A phenylalanine on one strand of the target, a CDI immunity protein domain-containing protein, marked a hydrophobic site between strands and helices where a 123-residue nanobody was modelled. All structures and outcomes described here were computed, and none was tested by experiment.

Target sequence: MYIEKKLNFRQFIFDASRGLGCVVSEGLEYVLDNDIDDPNEFDNVTFIIGGHESSTLRPQKFVELMQVVSDSYIREYPRDKEFINQSMNMLKKRYQHFNCGE

Starting nanobody: QVQLVESGGGLVQAGGSLRLSCTASGRTSLILSMAWFRQAPGKERDRVSAILWVFGITWYHDSVKGRFTISRDNAKNTVYLQMNSLKPEDTAVYYCAADHSFTIGGGDDYDYWGQGTQVTVSS

Predicted starting complex, target first:
């Protein structure tokens, strides 16, 4: 399965802004609030590796790191700046009330 | 567009340790994942460990869990593989790989490769 990799991040950030995780590649995915049966039970972003291993990030940390990736993406693909910034703003608003500190 | 340079390989006795380094240069701003692969003579190349660069999310092959640790230094664009409790079966050429996407996949998923560094573990 071949996909142009620079276009994948546009889809990743768009879906994240709507609370939807993704299968990044075979054997790696992350799960956001609209991926679970009860979104009110969402408290951490879960990365699933190899179908059973997992790591978690607090939603605020996930948003912070997605901003870092977005800034690097925009530097390489400035045509996408408005789209990426809009998606990042929606993502920030989505999780601002789930955050527990900092 | 991205160059990867491995270092830190060598000869070591069983039970010993080595630390491999992989430094990225060129257009490194979009490197989102890096991995170590290894290939012993006559065998297929296997993924040893991987890291989602920005997120710090790591993966290890079962044969190295608890013995090897992957880490990163974002300021130096460098990923490390700390290899402890080395065994003769760890003998291989170790390759650093990098990619512009969030991937922890097979070798075909990685766009950039180093030239490799030899690790030899004597019994």
């Amino acid at each position: 399965m071949y996909i142009e990799k620079k276009l994948n991040f546009r889809q990743f950030i768009f879906d994240a802004s709507r609370g939807l995780g993704c299968v990044v590649s075979e054997g790696l995915e992350y799960v956001l609030d609209n991926d679970i049966d009860d979104p009110n039970e969402f408290d951490n972003v879960t990365f699933i590796i190899g179908g059973h291993e997992s790591s978690t990030l607090r939603p605020q940390k996930f948003v912070e790191l997605m901003q870092v990736v977005s800034d690097s993406y925009i530097r390489e693909y400035p045509r996408d700046k408005e789209f990426i910034n809009q998606s990042m703003n929606m993502l920030k608003k989505r999780y601002q009330h789930f955050n527990c500190g900092e | 567009q991205v160059q990867l340079v491995e270092s830190g390989g060598g000869l070591v006795q069983a039970g010993g340790s080595l630390r491999l380094s992989c430094t990225a240069s060129g257009r490194t701003s979009l490197i989102l994942s890096m991995a170590w692969f290894r290939q012993a003579p006559g065998k297929e190349r296997d993924r040893v460990s991987a890291i989602l660069w920005v997120f710090g999310i790591t993966w290890y092959h079962d044969s190295v869990k608890g013995r090897f640790t992957i880490s990163r230094d974002n300021a130096k664009n460098t990923v490390y593989l700390q290899m402890n409790s080395l065994k003769p079966e760890d003998t291989a050429v170790y390759y650093c790989a990098a990619d512009h996407s969030f991937t922890i996949g097979g070798g075909d998923d990685y766009d950039y490769w180093g030239q490799g560094t030899q690790v030899t573990v004597s019994s």

Residues are numbered sequentially along each chain, not by an antibody scheme. That phenylalanine, target Phe47, lay against the binder's CDR2, while CDR1 met the helix carrying target Ser72 and Glu76, and CDR3 reached target Lys5 and Phe12. Each design was compared with the working design, the best so far, and its mutations were discarded unless it took over that role.

The first design carried L30F in CDR1, where leucine lay against target Ser72, Tyr73, Glu76 and Tyr77. Introducing it left predicted binding about steady. The ring met the same residues, apparently adding little, and a salt bridge from binder Lys65 to target Glu53 disappeared.

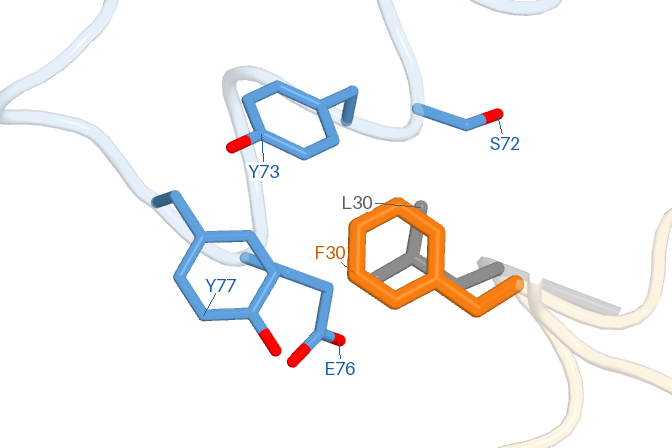
L30F beside target Ser72, Tyr73, Glu76 and Tyr77, with the old side chain gray, the new one orange and target residues blue. Here and below, any dashes link polar atoms that lie close in one sampled model; the description keeps to bonds found in a majority of the models.

F102L replaced a CDR3 ring that touched target Phe12 and Val24. Engineered into the working design, it roughly preserved predicted binding. Leucine kept target Phe12 and exchanged Val24 for Phe9, suggesting that either hydrophobic side chain could serve.

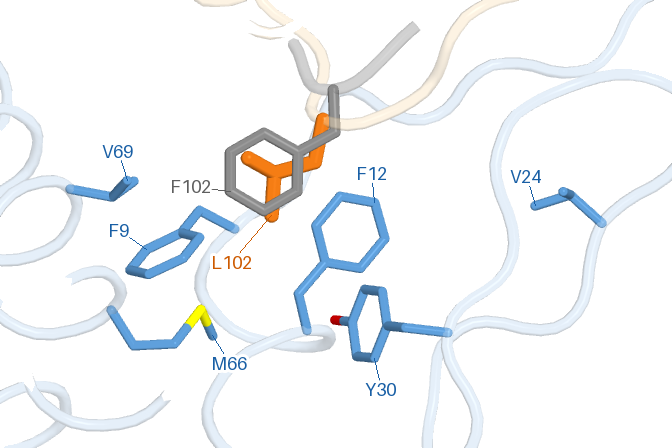
F102L among target Phe9, Phe12 and Val24.

F55Y added a hydroxyl to the CDR2 ring lodged among target Phe47, Leu57, Phe62, Leu65 and Met66. Put simply, the binder was predicted to hold far less tightly. No reliable pose emerged, plausibly because a polar group is costly to bury in such nonpolar surroundings.

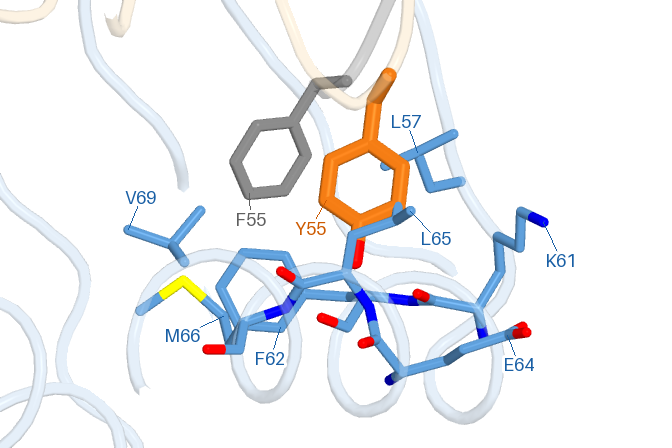
F55Y laid onto the earlier pose, near target Leu57, Phe62, Leu65 and Met66.

R27N, L52F, I104Y and Y110D came together. Binder Arg27 had formed a salt bridge with target Glu76, Leu52 and Ile104 had touched target Leu28, and Ile104 had a backbone hydrogen bond to target Ser25; binder Tyr110 had no stable partner. The computed verdict was detrimental. The placement was uncertain, and lost charge could not be separated from added bulk as the cause.

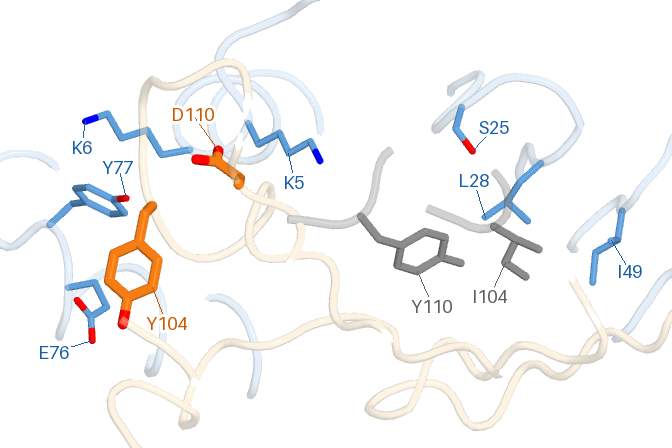
I104Y and Y110D laid onto the earlier pose, near target Lys5, Lys6, Ser25 and Leu28.

H100N altered a CDR3 histidine with no lasting target contact. The result was likely a better binder, and it became the working design. Asparagine only grazed target Tyr77, while binder Phe102 gained target Phe9 and binder Leu30 lost target Tyr73. These small changes did not clearly explain the gain.

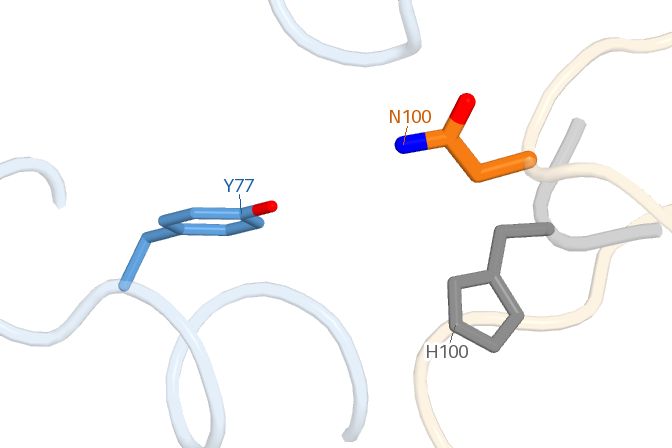
H100N beside target Tyr77.

L30F was then tried in this background, where the leucine touched only target Glu76. Its introduction tightened predicted binding, and it was carried forward. The pose shifted: Phe30 met target Val69 and Ser72, and binder Phe55 traded target Phe47 for Phe12. Given the earlier neutral result, the ring's value seemed to depend on the rest of the binder.

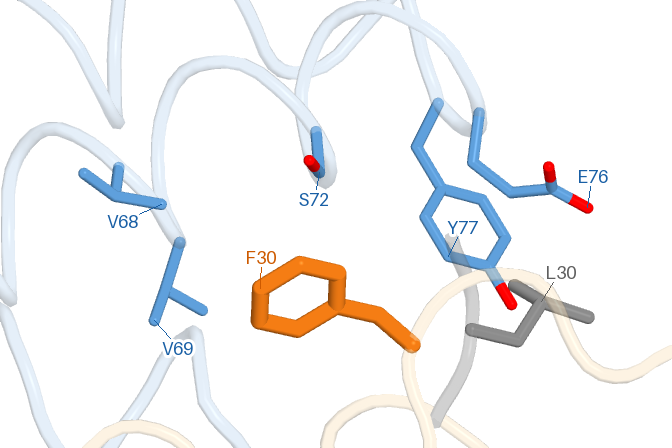
L30F near target Val69, Ser72 and Glu76.

D99S removed a CDR3 aspartate that rested against target Lys6 in a salt bridge. In the working design, it greatly loosened predicted binding. Serine found no stable partner, and binder Phe30 left target Val69 as the pose moved. Losing the hold on the lysine, with nothing in its place, probably contributed.

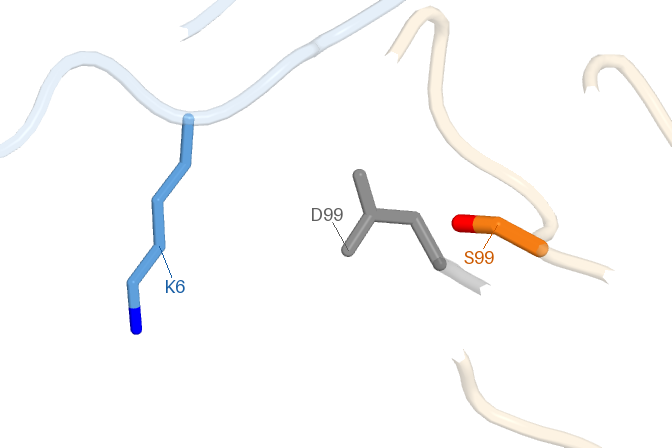
D99S beside target Lys6.

D109L changed a CDR3 aspartate joined to target Lys6 by a backbone hydrogen bond. The binder was expected to stick much less tightly. Leucine lay against target Lys5 instead, and the pose shifted, suggesting that the loop had lost its register on target Lys6.

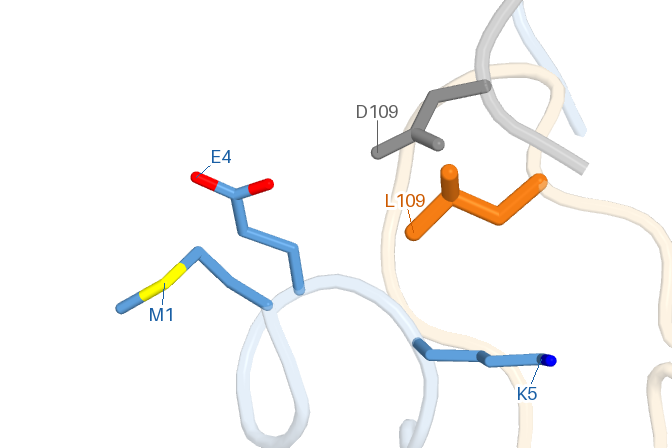
D109L near target Met1, Glu4 and Lys5.

The next design combined F30Y, I104L, Y110I and D111K. Binder Phe30 had touched target Val69 and Ser72, while Ile104 had touched target Phe12 and Leu28 and bonded backbone to backbone with target Leu7. Binder Tyr110 had brushed target Lys6, with which Asp111 formed a salt bridge. The set was computed to be strongly detrimental. No dependable pose resulted; charge reversal beside the lysine was a plausible cause, though not isolated.

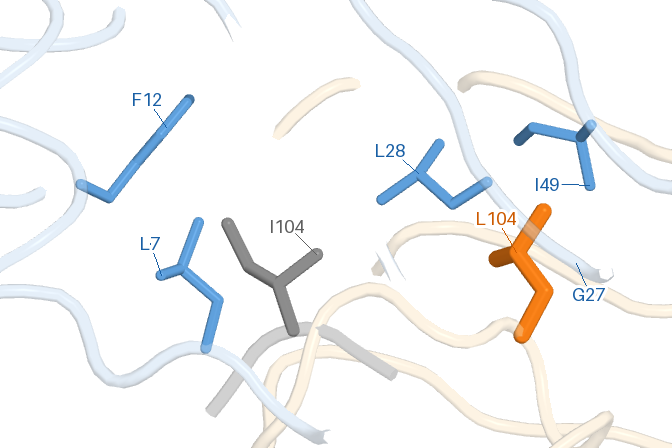
I104L laid onto the earlier pose, near target Leu7, Phe12 and Leu28.

I57V, T58P, D99T and I104F followed. Binder Ile57 had covered target Phe47, Ile49 and Ser55, Thr58 had no regular partner, and Asp99 and Ile104 held the contacts just described. This was likely a far poorer binder. It could not be placed reliably; proline might have strained CDR2, but any of the mutations could have been responsible.

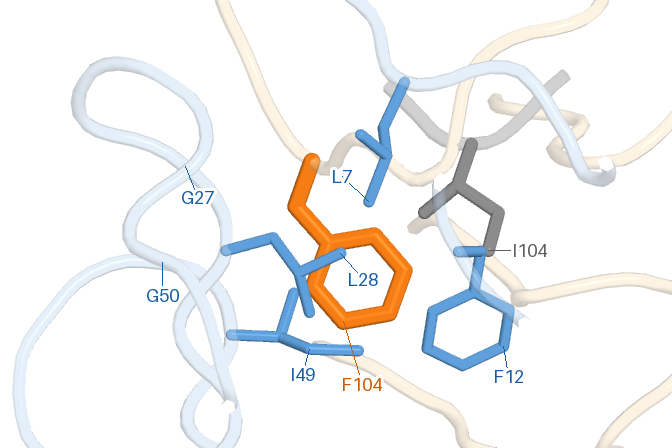
I104F laid onto the earlier pose, near target Leu7, Phe12 and Leu28.

I57G alone removed the side chain covering target Phe47, Ile49 and Ser55. Introducing it gave far looser predicted binding. The model settled on no trustworthy pose, suggesting that this background depended on the isoleucine's hydrophobic cover.

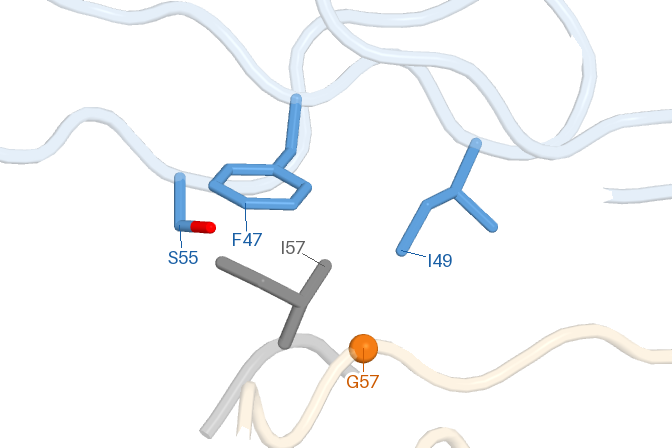
I57G beside target Phe47, Ile49 and Ser55.

I57G next appeared with S29P, D99T and D109L. Binder Ser29 had skimmed target Glu76, Ile57 had covered the strand residues, and both aspartates had held target Lys6. Engineered together, the mutations tightened predicted binding, and all four entered the working design. In a shifted pose, Pro29 remained marginal and Gly57 grazed target Ile49, Ser54 and Ser55. Thr99 hydrogen-bonded to target Lys6, while Leu109 touched target Lys5 and kept the backbone bond to Lys6. Binder Phe30 gained target Phe9, Tyr73 and Glu76. No single mutation could be credited, but the new arrangement apparently accommodated two that had been harmful alone.

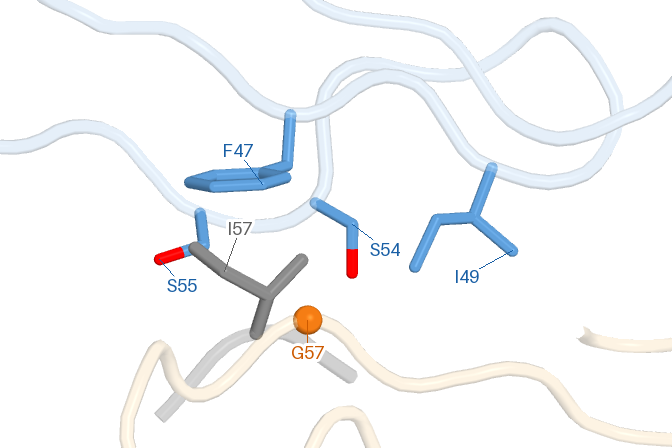
I57G near target Phe47, Ile49, Ser54 and Ser55.

F30L reverted the ring that now spanned target Phe9, Val69, Ser72, Tyr73, Glu76 and Tyr77. Put simply, the modelled binder stuck less tightly. Leucine retained target Val69 and Tyr73 and made a backbone hydrogen bond to Glu76, but seemed too small to fill the patch in this pose.

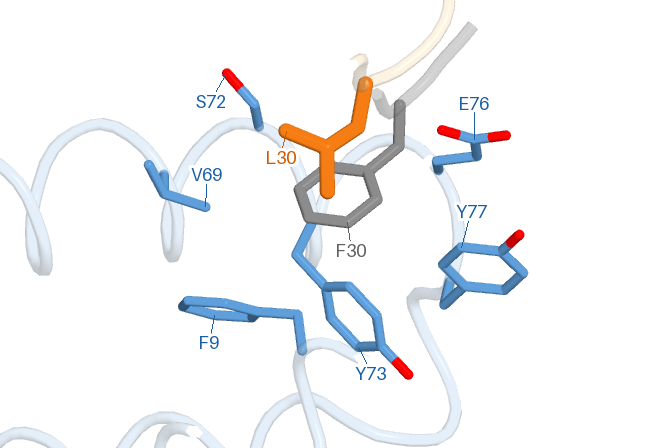
F30L among target Phe9, Val69, Ser72, Tyr73, Glu76 and Tyr77.

S101D placed a charge on a CDR3 serine lying against target Lys6. The predicted effect was strongly detrimental. Aspartate touched target Lys5 instead and formed no salt bridge, so its charge may have been partly buried without compensation.

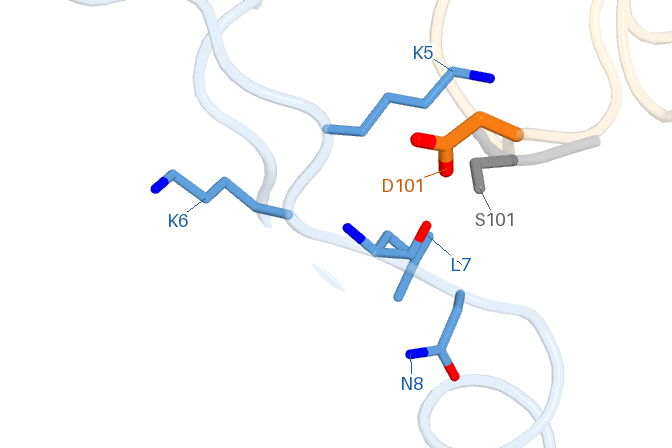
S101D near target Lys5, Lys6, Leu7 and Asn8.

L32W enlarged a CDR1 leucine in contact with target Phe9. It yielded what was likely a much poorer binder. Tryptophan met target Val69 instead, binder Phe30 lost target Tyr77, and the hydrogen bonds from binder Phe55 to target Ser55 and binder Thr99 to target Lys6 broke. The bulky ring probably displaced its neighbours.

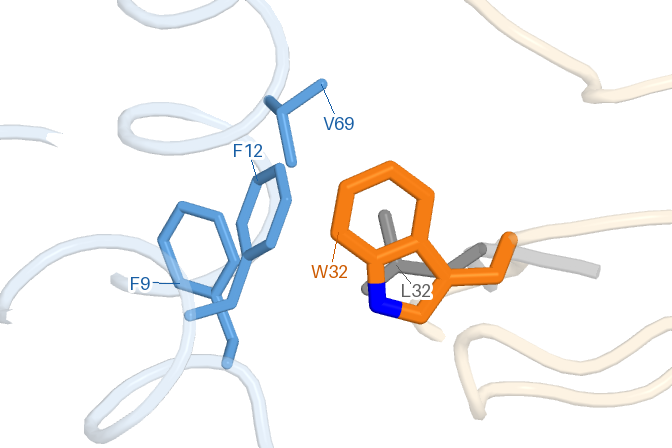
L32W near target Phe9, Phe12 and Val69.

L52V shortened a CDR2 leucine touching target Leu28, Phe47 and Ile49. Its introduction brought tighter predicted binding, and it joined the working design. Valine kept only target Ile49, but binder Trp53 gained target Val69, and binder Val54 gained target Phe47 and Met66. Binder Phe55 left target Phe12, Phe62 and Leu65 and lay along the strands. The smaller residue may have let the loop reseat.

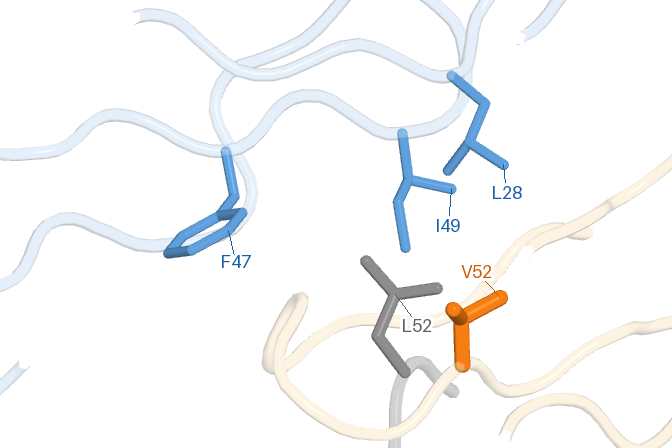
L52V beside target Leu28, Phe47 and Ile49.

L32N put a polar amide in place of the leucine against target Phe9. In the working design, it sharply loosened predicted binding. No credible pose was found. Together with L32W, this suggested a need for a nonpolar side chain of moderate size.

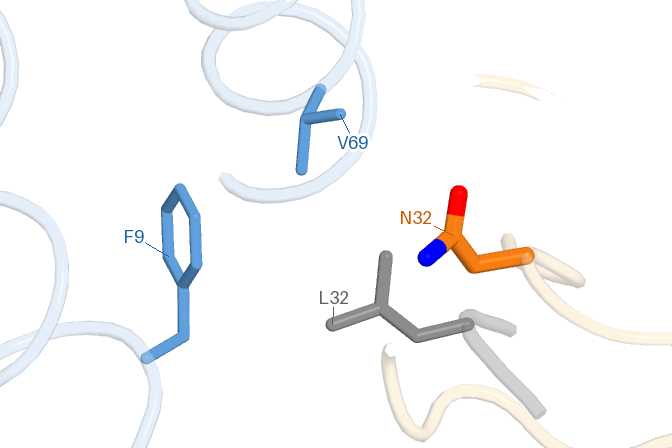
L32N near target Phe9 and Val69.

Another design joined R27K, F55I, G57H and S101N. Binder Arg27 had paired with target Glu76, Gly57 had brushed target Ile49 and Ser54, and Ser101 had touched target Lys6. Binder Phe55 had lain on target Leu28, Glu29, Tyr30, Phe47 and Ile49, with backbone hydrogen bonds to Ser54 and Ser55. The binder was predicted to hold far less tightly. Its placement was unresolved; losing the ring was a reasonable suspect, but was not tested alone.

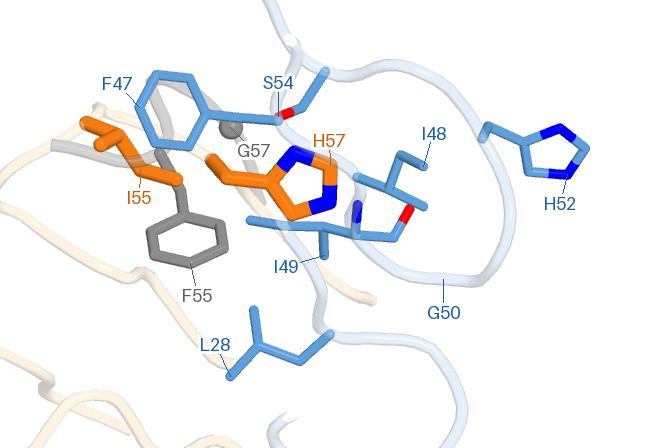
F55I and G57H laid onto the earlier pose, near target Leu28, Phe47, Ile49 and Ser54.

The best design overall carried S29P, L30F, L52V, I57G, D99T, H100N and D109L. It had a confidently modelled interface and was predicted to bind far better than the starting nanobody.

Final sequence: QVQLVESGGGLVQAGGSLRLSCTASGRTPFILSMAWFRQAPGKERDRVSAIVWVFGGTWYHDSVKGRFTISRDNAKNTVYLQMNSLKPEDTAVYYCAATNSFTIGGGDLYDYWGQGTQVTVSS

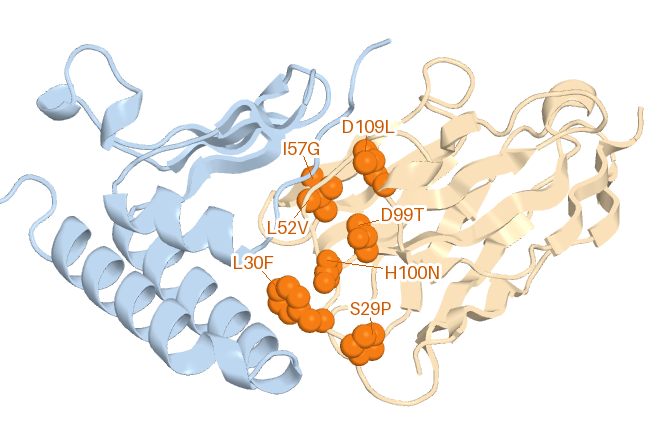
The final complex, with the target pale blue, the binder pale orange and side chains that differ from the start as orange spheres.

The predictions favored hydrophobic cover of two target patches. Around target Phe9 and the helix from Val69 to Tyr77, they preferred phenylalanine at binder position 30 and leucine at 32, with binder Arg27 paired to target Glu76. Over target Leu28, Phe47 and Ile49, they preferred a compact valine at binder position 52 and retained phenylalanine at 55. They also favored a CDR3 anchored on target Lys6, in the best design through Thr99, Ser101, the Leu109 backbone bond and the Asp111 salt bridge. Binder Asn100 hydrogen-bonded to target Tyr77, and a hydrophobic residue at 102 faced target Phe12.

They disfavored a hydroxyl on the ring at binder position 55, a bulky or polar residue at 32, aspartate at 101, and changes that gave up the hold on target Lys6. Gly57 and Leu109 were favored only in combination with Pro29 and Thr99, and neither should be expected to help alone.